Nanobody mutations against a cyanobacterial DUF2778 protein

The target is a DUF2778 domain-containing protein from Cyanobacteriota, and the sequence used here may be a single domain of it.

Target sequence: MPLTASSDLIYGSLKLVYRDGQYIDYIATSGCQQWQQPGDEWARGKGPIPAGFDYRIPTTPYWLPTRGIEGFFFHITPDPVSSLGDTRSELGIHFDANAPGSAGCIVLKNFSGWQRFCDRMEAIAKSGIKSIPLSVNYH

Its site combines a helical face running from Q115 to K126, strands bearing the aromatic residues Y62, W63, F72 and F74, and a loop containing T59, T60 and P61. The binder is a 116-residue nanobody, numbered sequentially along its chain, with binding loops CDR1, CDR2 and CDR3.

Starting nanobody: EVQLVESGGGLVQAGGSLRLFCAASGFTVSDYFIAWLRQAPGKRREWVALISLDGSTQYADSVKDRFTISRDNAKNTVSLQMNSLKPEDTAIYFCARFTYSNRLLWGQGTQVTVSS

Folding the sequences together gives this model.
């Protein structure tokens, strides 16, 4: 079972990392187009998920019932996060199907990759693990 | 064989209560999301209530505070307690099992009719 997750916007990836250092890699992004660089993460409503926090991903997602774009949302904690008076909230992992999440969500772009990520998270949940640590890095 | 069987439907007066049951065989209900959906004549099937693997629940706004979904792991069943029933709750009620990647298994449905 994966022990941790890691996201790196420079390489456009979200990884699920195993005890032996092997990983599964998913194509992912965070932030609006022009706001996807290190240093943009506190641009509210536009910037990527901020680095430097001890995040966790729950293994049981929330169901978003929004008509036409129904889907699972993994609500990342802690929520909100703040630095020097700036705040970002409602950060999560979801599929890019015009989903209602914030620009700071980690967004999987490929539908089959999203399905495999969901299947993997389901297996982790069934093993009894309730959340996994998430590291957000830009280098 | 893997299946879901709904029961407990019937005719009830407005303001009354019913309890629906969903019995699962061939799989463990706590390993999946289990949902109740309903379909009224001439309408699309709609979500009513959902219970997650960890036991957390979600409800459609139209039934919130009136309906309660619950799970009995010992009996391998999921139930829907329906209180303060209204004529607009009249529908065929289905239970469904689905995975995180939204693969569904349906039961056959049970009719609920609420008379005014």
């Amino acid at each position: 079972m994966p022990l941790t997750a890691s996201s790196d916007l420079i390489y456009g990836s979200l990884k699920l990392v195993y005890r032996d250092g092997q990983y599964i890699d998913y194509i992912a992004t965070s932030g609006c187009q022009q706001w996807q660089q290190p240093g943009d993460e506190w641009a509210r409503g536009k910037g990527p998920i901020p680095a430097g926090f001890d995040y966790r991903i729950p293994t049981t997602p929330y169901w978003l019932p929004t008509r036409g774009i129904e889907g699972f949302f993994f609500h990342i904690t802690p929520d909100p996060v703040s630095s020097l008076g700036d705040t970002r909230s409602e950060l999560g992992i979801h599929f890019d199907a015009n989903a209602p999440g914030s620009a700071g969500c980690i967004v999987l772009k490929n539908f089959s990759g999203w399905q495999r990520f969901c299947d993997r998270m389901e297996a982790i949940a069934k093993s009894g693990i309730k959340s996994i640590p998430l590291s957000v890095n830009y280098h | 064989e893997v299946q879901l069987v709904e029961s407990g439907g019937g005719l009830v007066q407005a303001g009354g209560s019913l309890r629906l049951f969903c019995a699962a065989s061939g799989f463990t209900v706590s390993d999946y999301f289990i949902a109740w959906l309903r379909q009224a004549p001439g309408k699309r099937r709609e979500w009513v209530a959902l219970i997650s693997l960890d036991g957390s629940t979600q409800y459609a706004d139209s039934v919130k505070d009136r309906f309660t979904i619950s799970r009995d792991n010992a009996k391998n069943t999921v139930s829907l307690q329906m209180n303060s029933l209204k004529p607009e709750d009249t529908a065929i009620y289905f239970c469904a099992r689905f995975t995180y990647s939204n693969r569904l298994l349906w039961g056959q449905g049970t009719q609920v009719t609420v008379s005014s």

All structures and outcomes here are computed predictions, plausible but untested by experiment. Each step mutates the best design so far, called the template, and is compared with it. Mutations always refer to the nanobody.

What happens when Y32F in CDR1 is combined with Y100I in CDR3? Y32 only grazes target E122 and K126. Y100 lies against target T59, P61, F74, C118, M121 and E122, and hydrogen-bonds to the T59 backbone. The pair underperforms badly in silico, and no reliable binding pose emerges. Losing the large ring at 100 is a plausible cause, although Y32F may contribute.

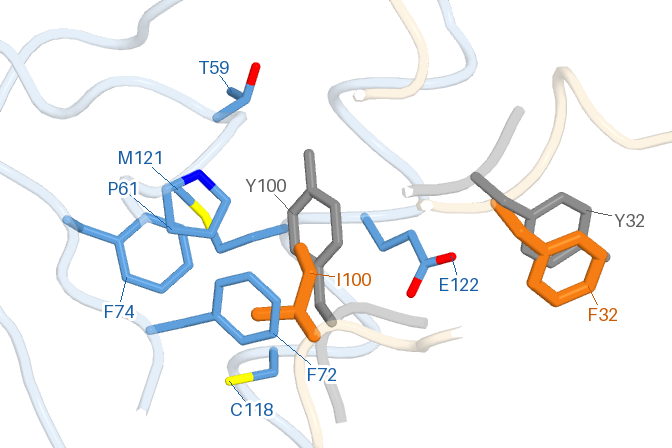
Y100I and Y32F near target P61, F74, C118 and E122, with old side chains gray, new ones orange and target residues blue, as in all the close-ups. Dashes in these pictures mark polar contacts in a single prediction; the text goes by what most predictions agree on, which may be fewer bonds.

How does Y100I fare alongside T99K? T99, also in CDR3, has marginal contact with target F72 and E122. This variant is far inferior by the score, again without a dependable pose. Suspicion falls on the shared isoleucine, which probably cannot fill the space of a ring, but neither step isolates it.

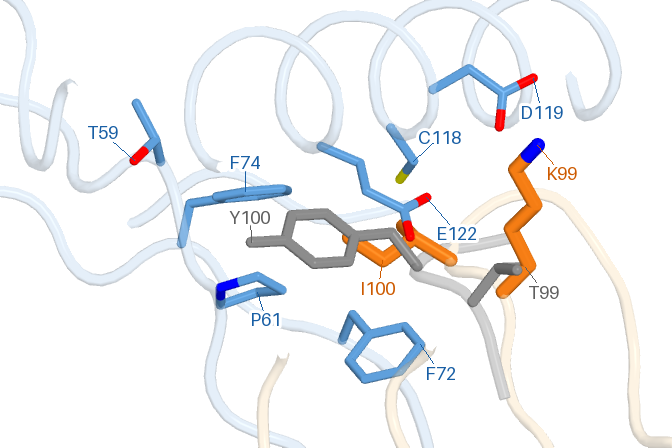
Y100I and T99K near target P61, F72, C118 and E122.

What about F98I with Y100F? In CDR3, F98 rests on target W63 and F72, while Y100 reaches between the target's loop and helix. The pair outperforms the start in silico and becomes the template. I98 keeps F72 but not W63. F100 gives up T59 and F74, gains T60 and A125, and retains its backbone hydrogen bond to E122. A ring seems to suit this largely nonpolar pocket even without a hydroxyl, though the credit cannot be divided between the mutations.

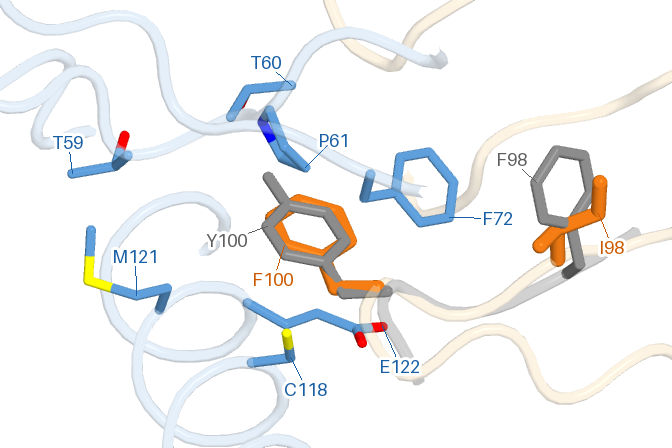
Y100F and F98I with target T60, P61, F72, C118, M121 and E122.

What does D31M do? D31 in CDR1 leans on target K126 and hydrogen-bonds to it through the backbone. The mutant is superior by the score and is carried forward. M31 makes the same contacts, so they do not explain the gain. Perhaps methionine sits more comfortably along the lysine's hydrocarbon stem.

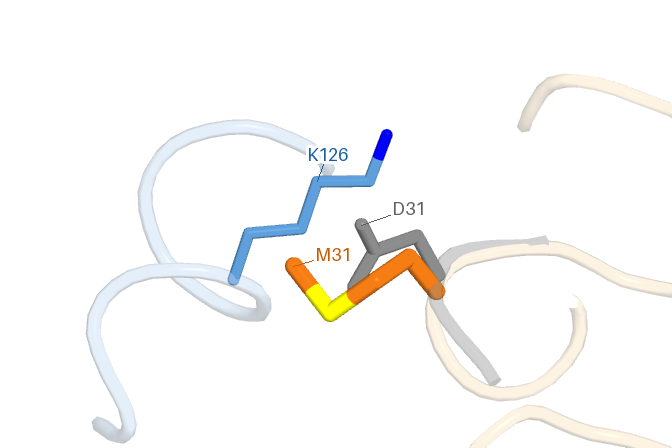
D31M beside target K126.

How do L50V and S101N affect the design? L50 in CDR2 touches target W63, and S101 in CDR3 meets Q115 and hydrogen-bonds to D119. Together they underperform in silico, so the template stands. Both replacements keep those partners, and nanobody N102 picks up target I69, leaving no evident cause for the decline.

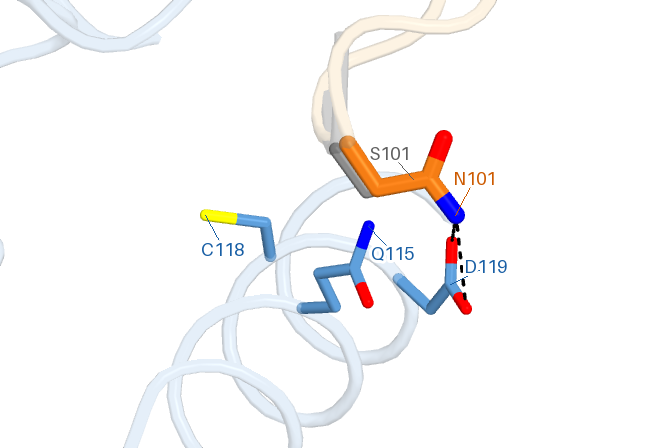
S101N with target Q115, C118 and D119.

What follows from S52N alone? S52 in CDR2 hardly reaches target T60. By the score, the mutant is far inferior. N52 contacts target Y62 and hydrogen-bonds to the W63 backbone, but nanobody F33, W47 and Q58 lose target T60, P65 and Y62, respectively. The larger side chain likely shifts its neighbors, costing more than the new contacts return.

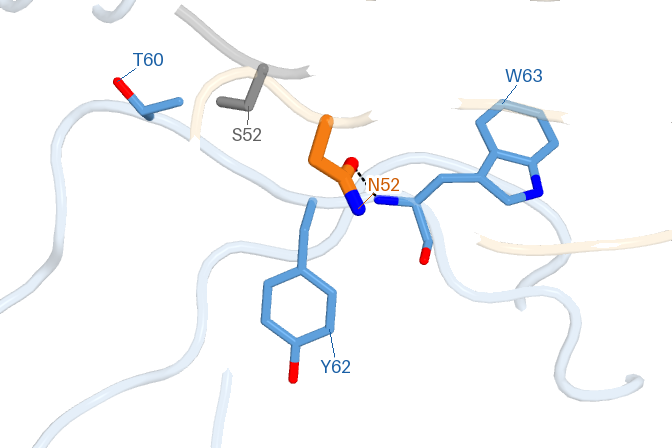
S52N with target T60, Y62 and W63.

What is the effect of Y32K? The tyrosine sits lightly against target E122 and K126. This mutation underperforms by a wide margin in silico. K32 forms a salt bridge with E122 but brings its positive charge close to K126, and nanobody S101 loses its hydrogen bond to D119. Repulsion and the loss of the tyrosine may together outweigh the bridge.

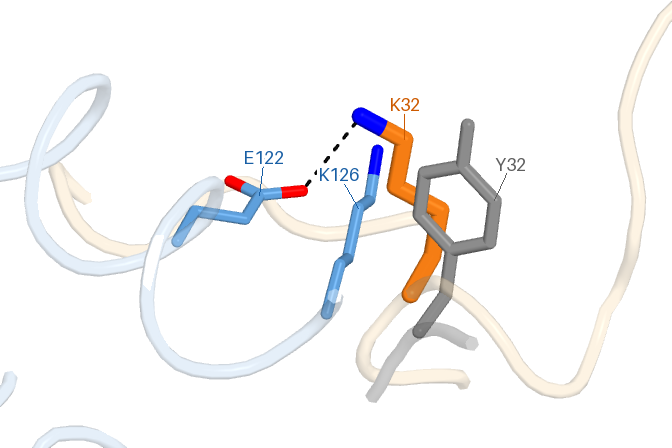
Y32K with target E122 and K126.

How does the design respond to F33G and S101G? F33 in CDR1 covers target T60, P61 and F72, while S101 engages Q115 and D119. The result is inferior by the score and is set aside. G33 has no lasting contact, and G101 merely brushes the helical face. Lost packing, the missing hydrogen bond and floppier loops could each play a part.

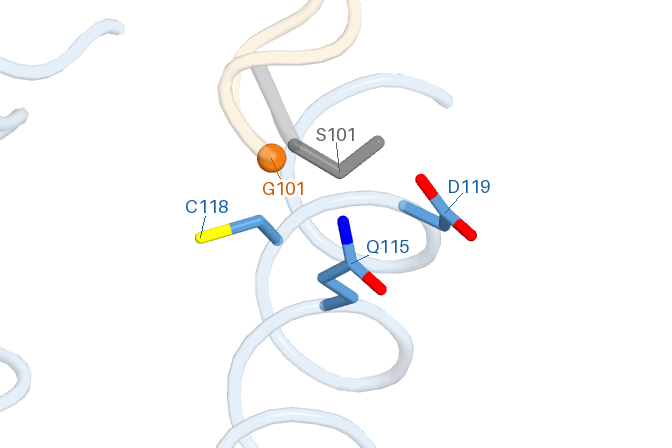
S101G with target Q115, C118 and D119.

What comes of M31T with F100Y? M31 touches target K126, and F100 occupies the pocket around P61, C118 and M121. The pair roughly matches the template in silico and is not adopted. T31 still meets K126 but without the backbone hydrogen bond, while Y100 regains T59 and F74. Either ring appears acceptable at 100, unless the two mutations offset each other.

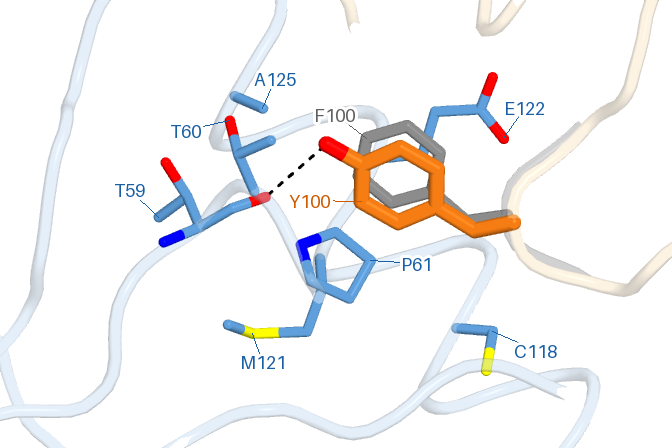
F100Y with target T59, P61, C118, M121 and E122.

Where do N102L and L104Y lead? In CDR3, N102 skims target W63 and F72, and L104 has no consistent partner. This combination outperforms the template in silico and replaces it. L102 now nestles against both aromatic rings, whereas Y104 only grazes W63. Covering that nonpolar patch with leucine is the likelier explanation, though neither mutation is tested alone.

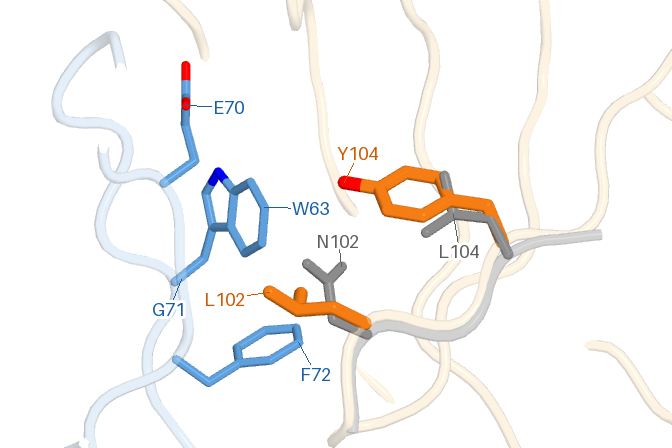
N102L and L104Y near target W63, G71 and F72.

What does Q58L change? Q58 in CDR2 lies on target Y62 and W63 and hydrogen-bonds to the W63 backbone. The score is essentially unchanged, and glutamine stays. L58 contacts target L64 instead, and several neighbors change partners. Fresh nonpolar contact may compensate for the lost bond.

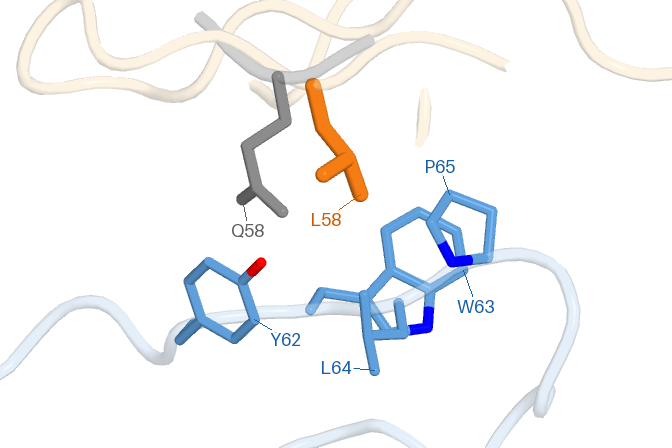
Q58L with target Y62, W63, L64 and P65.

And R103T? R103 in CDR3 forms a salt bridge with target D119. The mutant performs about as well as the template in silico and is not kept. T103 makes no persistent contact, suggesting that the bridge adds little, as is common for charge pairs exposed to water.

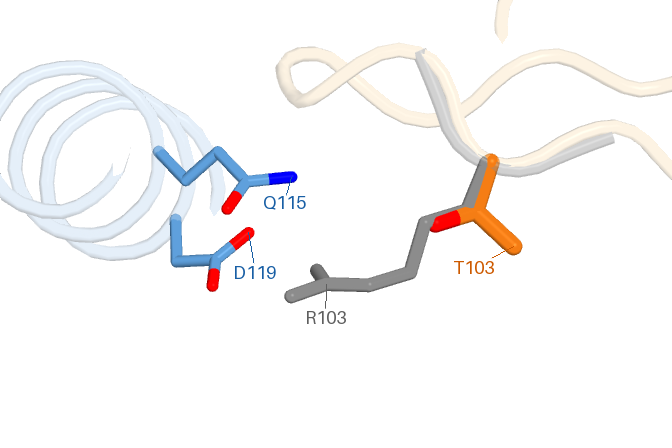
R103T with target Q115 and D119.

What if L53K accompanies F100Y? L53 in CDR2 lightly touches target T60, A125 and K126, and F100 fills its pocket. The pair is inferior by the score. K53 only skims T60 and A125, while Y100 again bonds to the T59 backbone. Since tyrosine was tolerated earlier, the lysine is the stronger suspect, possibly because it adds positive charge near K126.

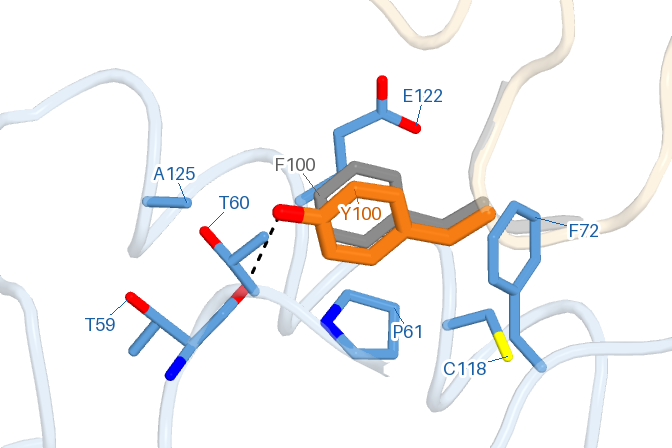
F100Y with target T59, P61, C118, E122 and A125.

How do Y32R and F100M fare? In this template Y32 rests on target K126, and F100 spans T60, P61 and the helix from C118 to A125. The variant underperforms severely in silico. R32 repeats the lysine's pattern, bridging to E122 while approaching K126. M100 touches F74 but loses T60, M121, A125 and the backbone bond to E122. Both mutations may hurt.

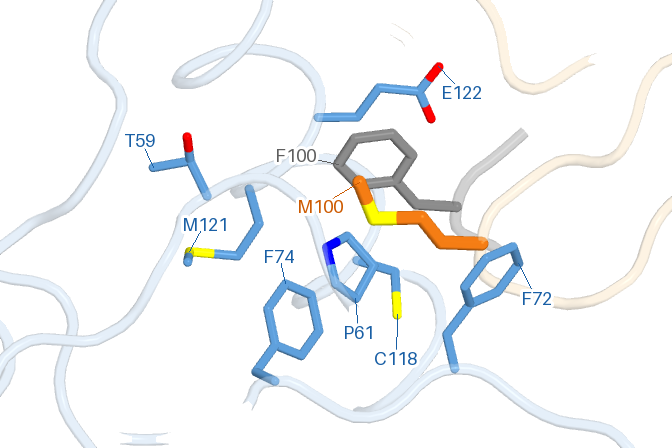
F100M with target P61, F74, C118, M121 and E122.

What does F33V do? The phenylalanine contacts target T60, P61 and F72. The mutant is about level by the score, so the template is retained. V33 keeps only F72, while nanobody L53, D54 and F100 gain target A125, T60 and F74, respectively. A smaller nonpolar side chain seems sufficient when its neighbors adjust.

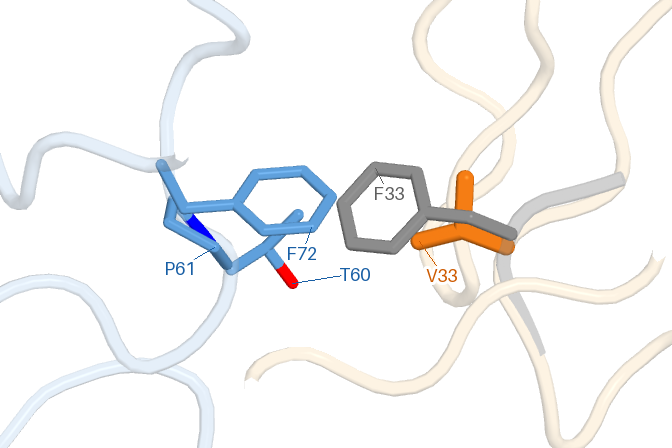
F33V with target T60, P61 and F72.

What results from F100V with R103H? F100 sits between the target's loop and helix, and R103 pairs with D119. The outcome is far inferior by the score. V100 reaches P61, F72 and C118 but loses M121, E122 and A125. H103 has no stable partner, and nanobody S101 loses its bond to D119. Because the salt bridge proved dispensable in R103T, an underfilled pocket is the more probable cause.

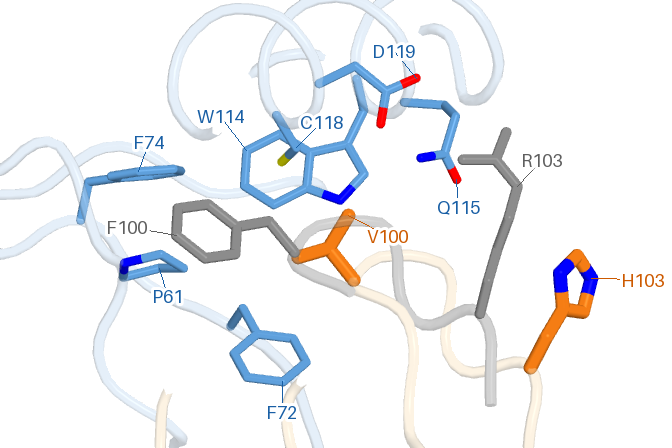
F100V and R103H near target P61, F72, C118 and D119.

How do L50F and L53I compare with the template? In CDR2, L50 lies against target W63, and L53 brushes T60, A125 and K126. The pair underperforms in silico. F50 keeps W63 and adds F72, while I53 drops out of regular contact. The contacts do not settle the cause, although both variants that replace L50 fare worse.

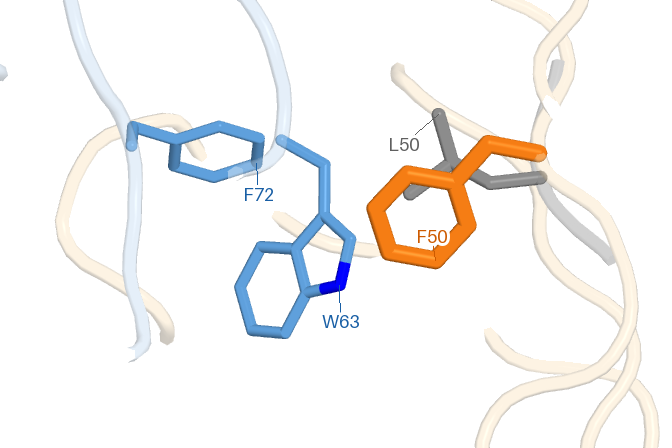
L50F with target W63 and F72.

The best design overall carries D31M, F98I, Y100F, N102L and L104Y. It far outperforms the start in silico, with moderate confidence in its predicted interface.

Final nanobody: EVQLVESGGGLVQAGGSLRLFCAASGFTVSMYFIAWLRQAPGKRREWVALISLDGSTQYADSVKDRFTISRDNAKNTVSLQMNSLKPEDTAIYFCARITFSLRYLWGQGTQVTVSS

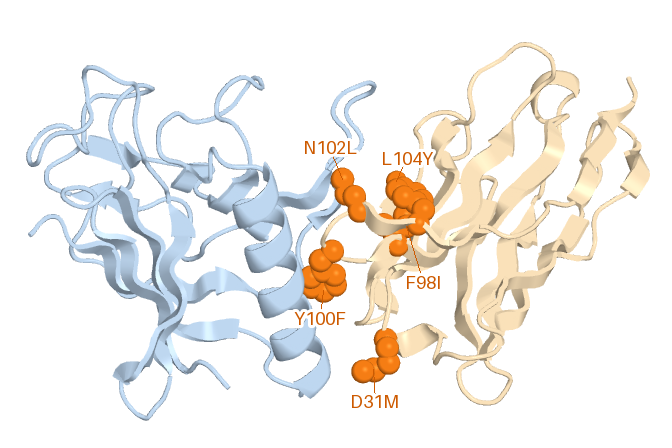
The whole final complex, with the target pale blue, the nanobody pale orange and side chains that differ from the start as orange spheres.

For this target, the predictions favor an aromatic ring at nanobody position 100, between target P61 and the helix at C118, M121 and E122. Every variant with isoleucine, methionine or valine there does much worse, though each carries a second mutation. The target's W63 and F72 appear to want nonpolar cover, supplied by nanobody L50, I98, L102 and phenylalanine or valine at 33. Beside target K126, methionine is favored over aspartate at 31, and tyrosine is best retained at 32.

The predictions also favor keeping serine at 52 and, less certainly, at 101, where it bonds to target D119. Positions 58 and 103 look more tolerant. They argue against positive charge at 32 and perhaps 53, and against assuming that an extra hydrogen bond or salt bridge improves a design when it disturbs the surrounding fit.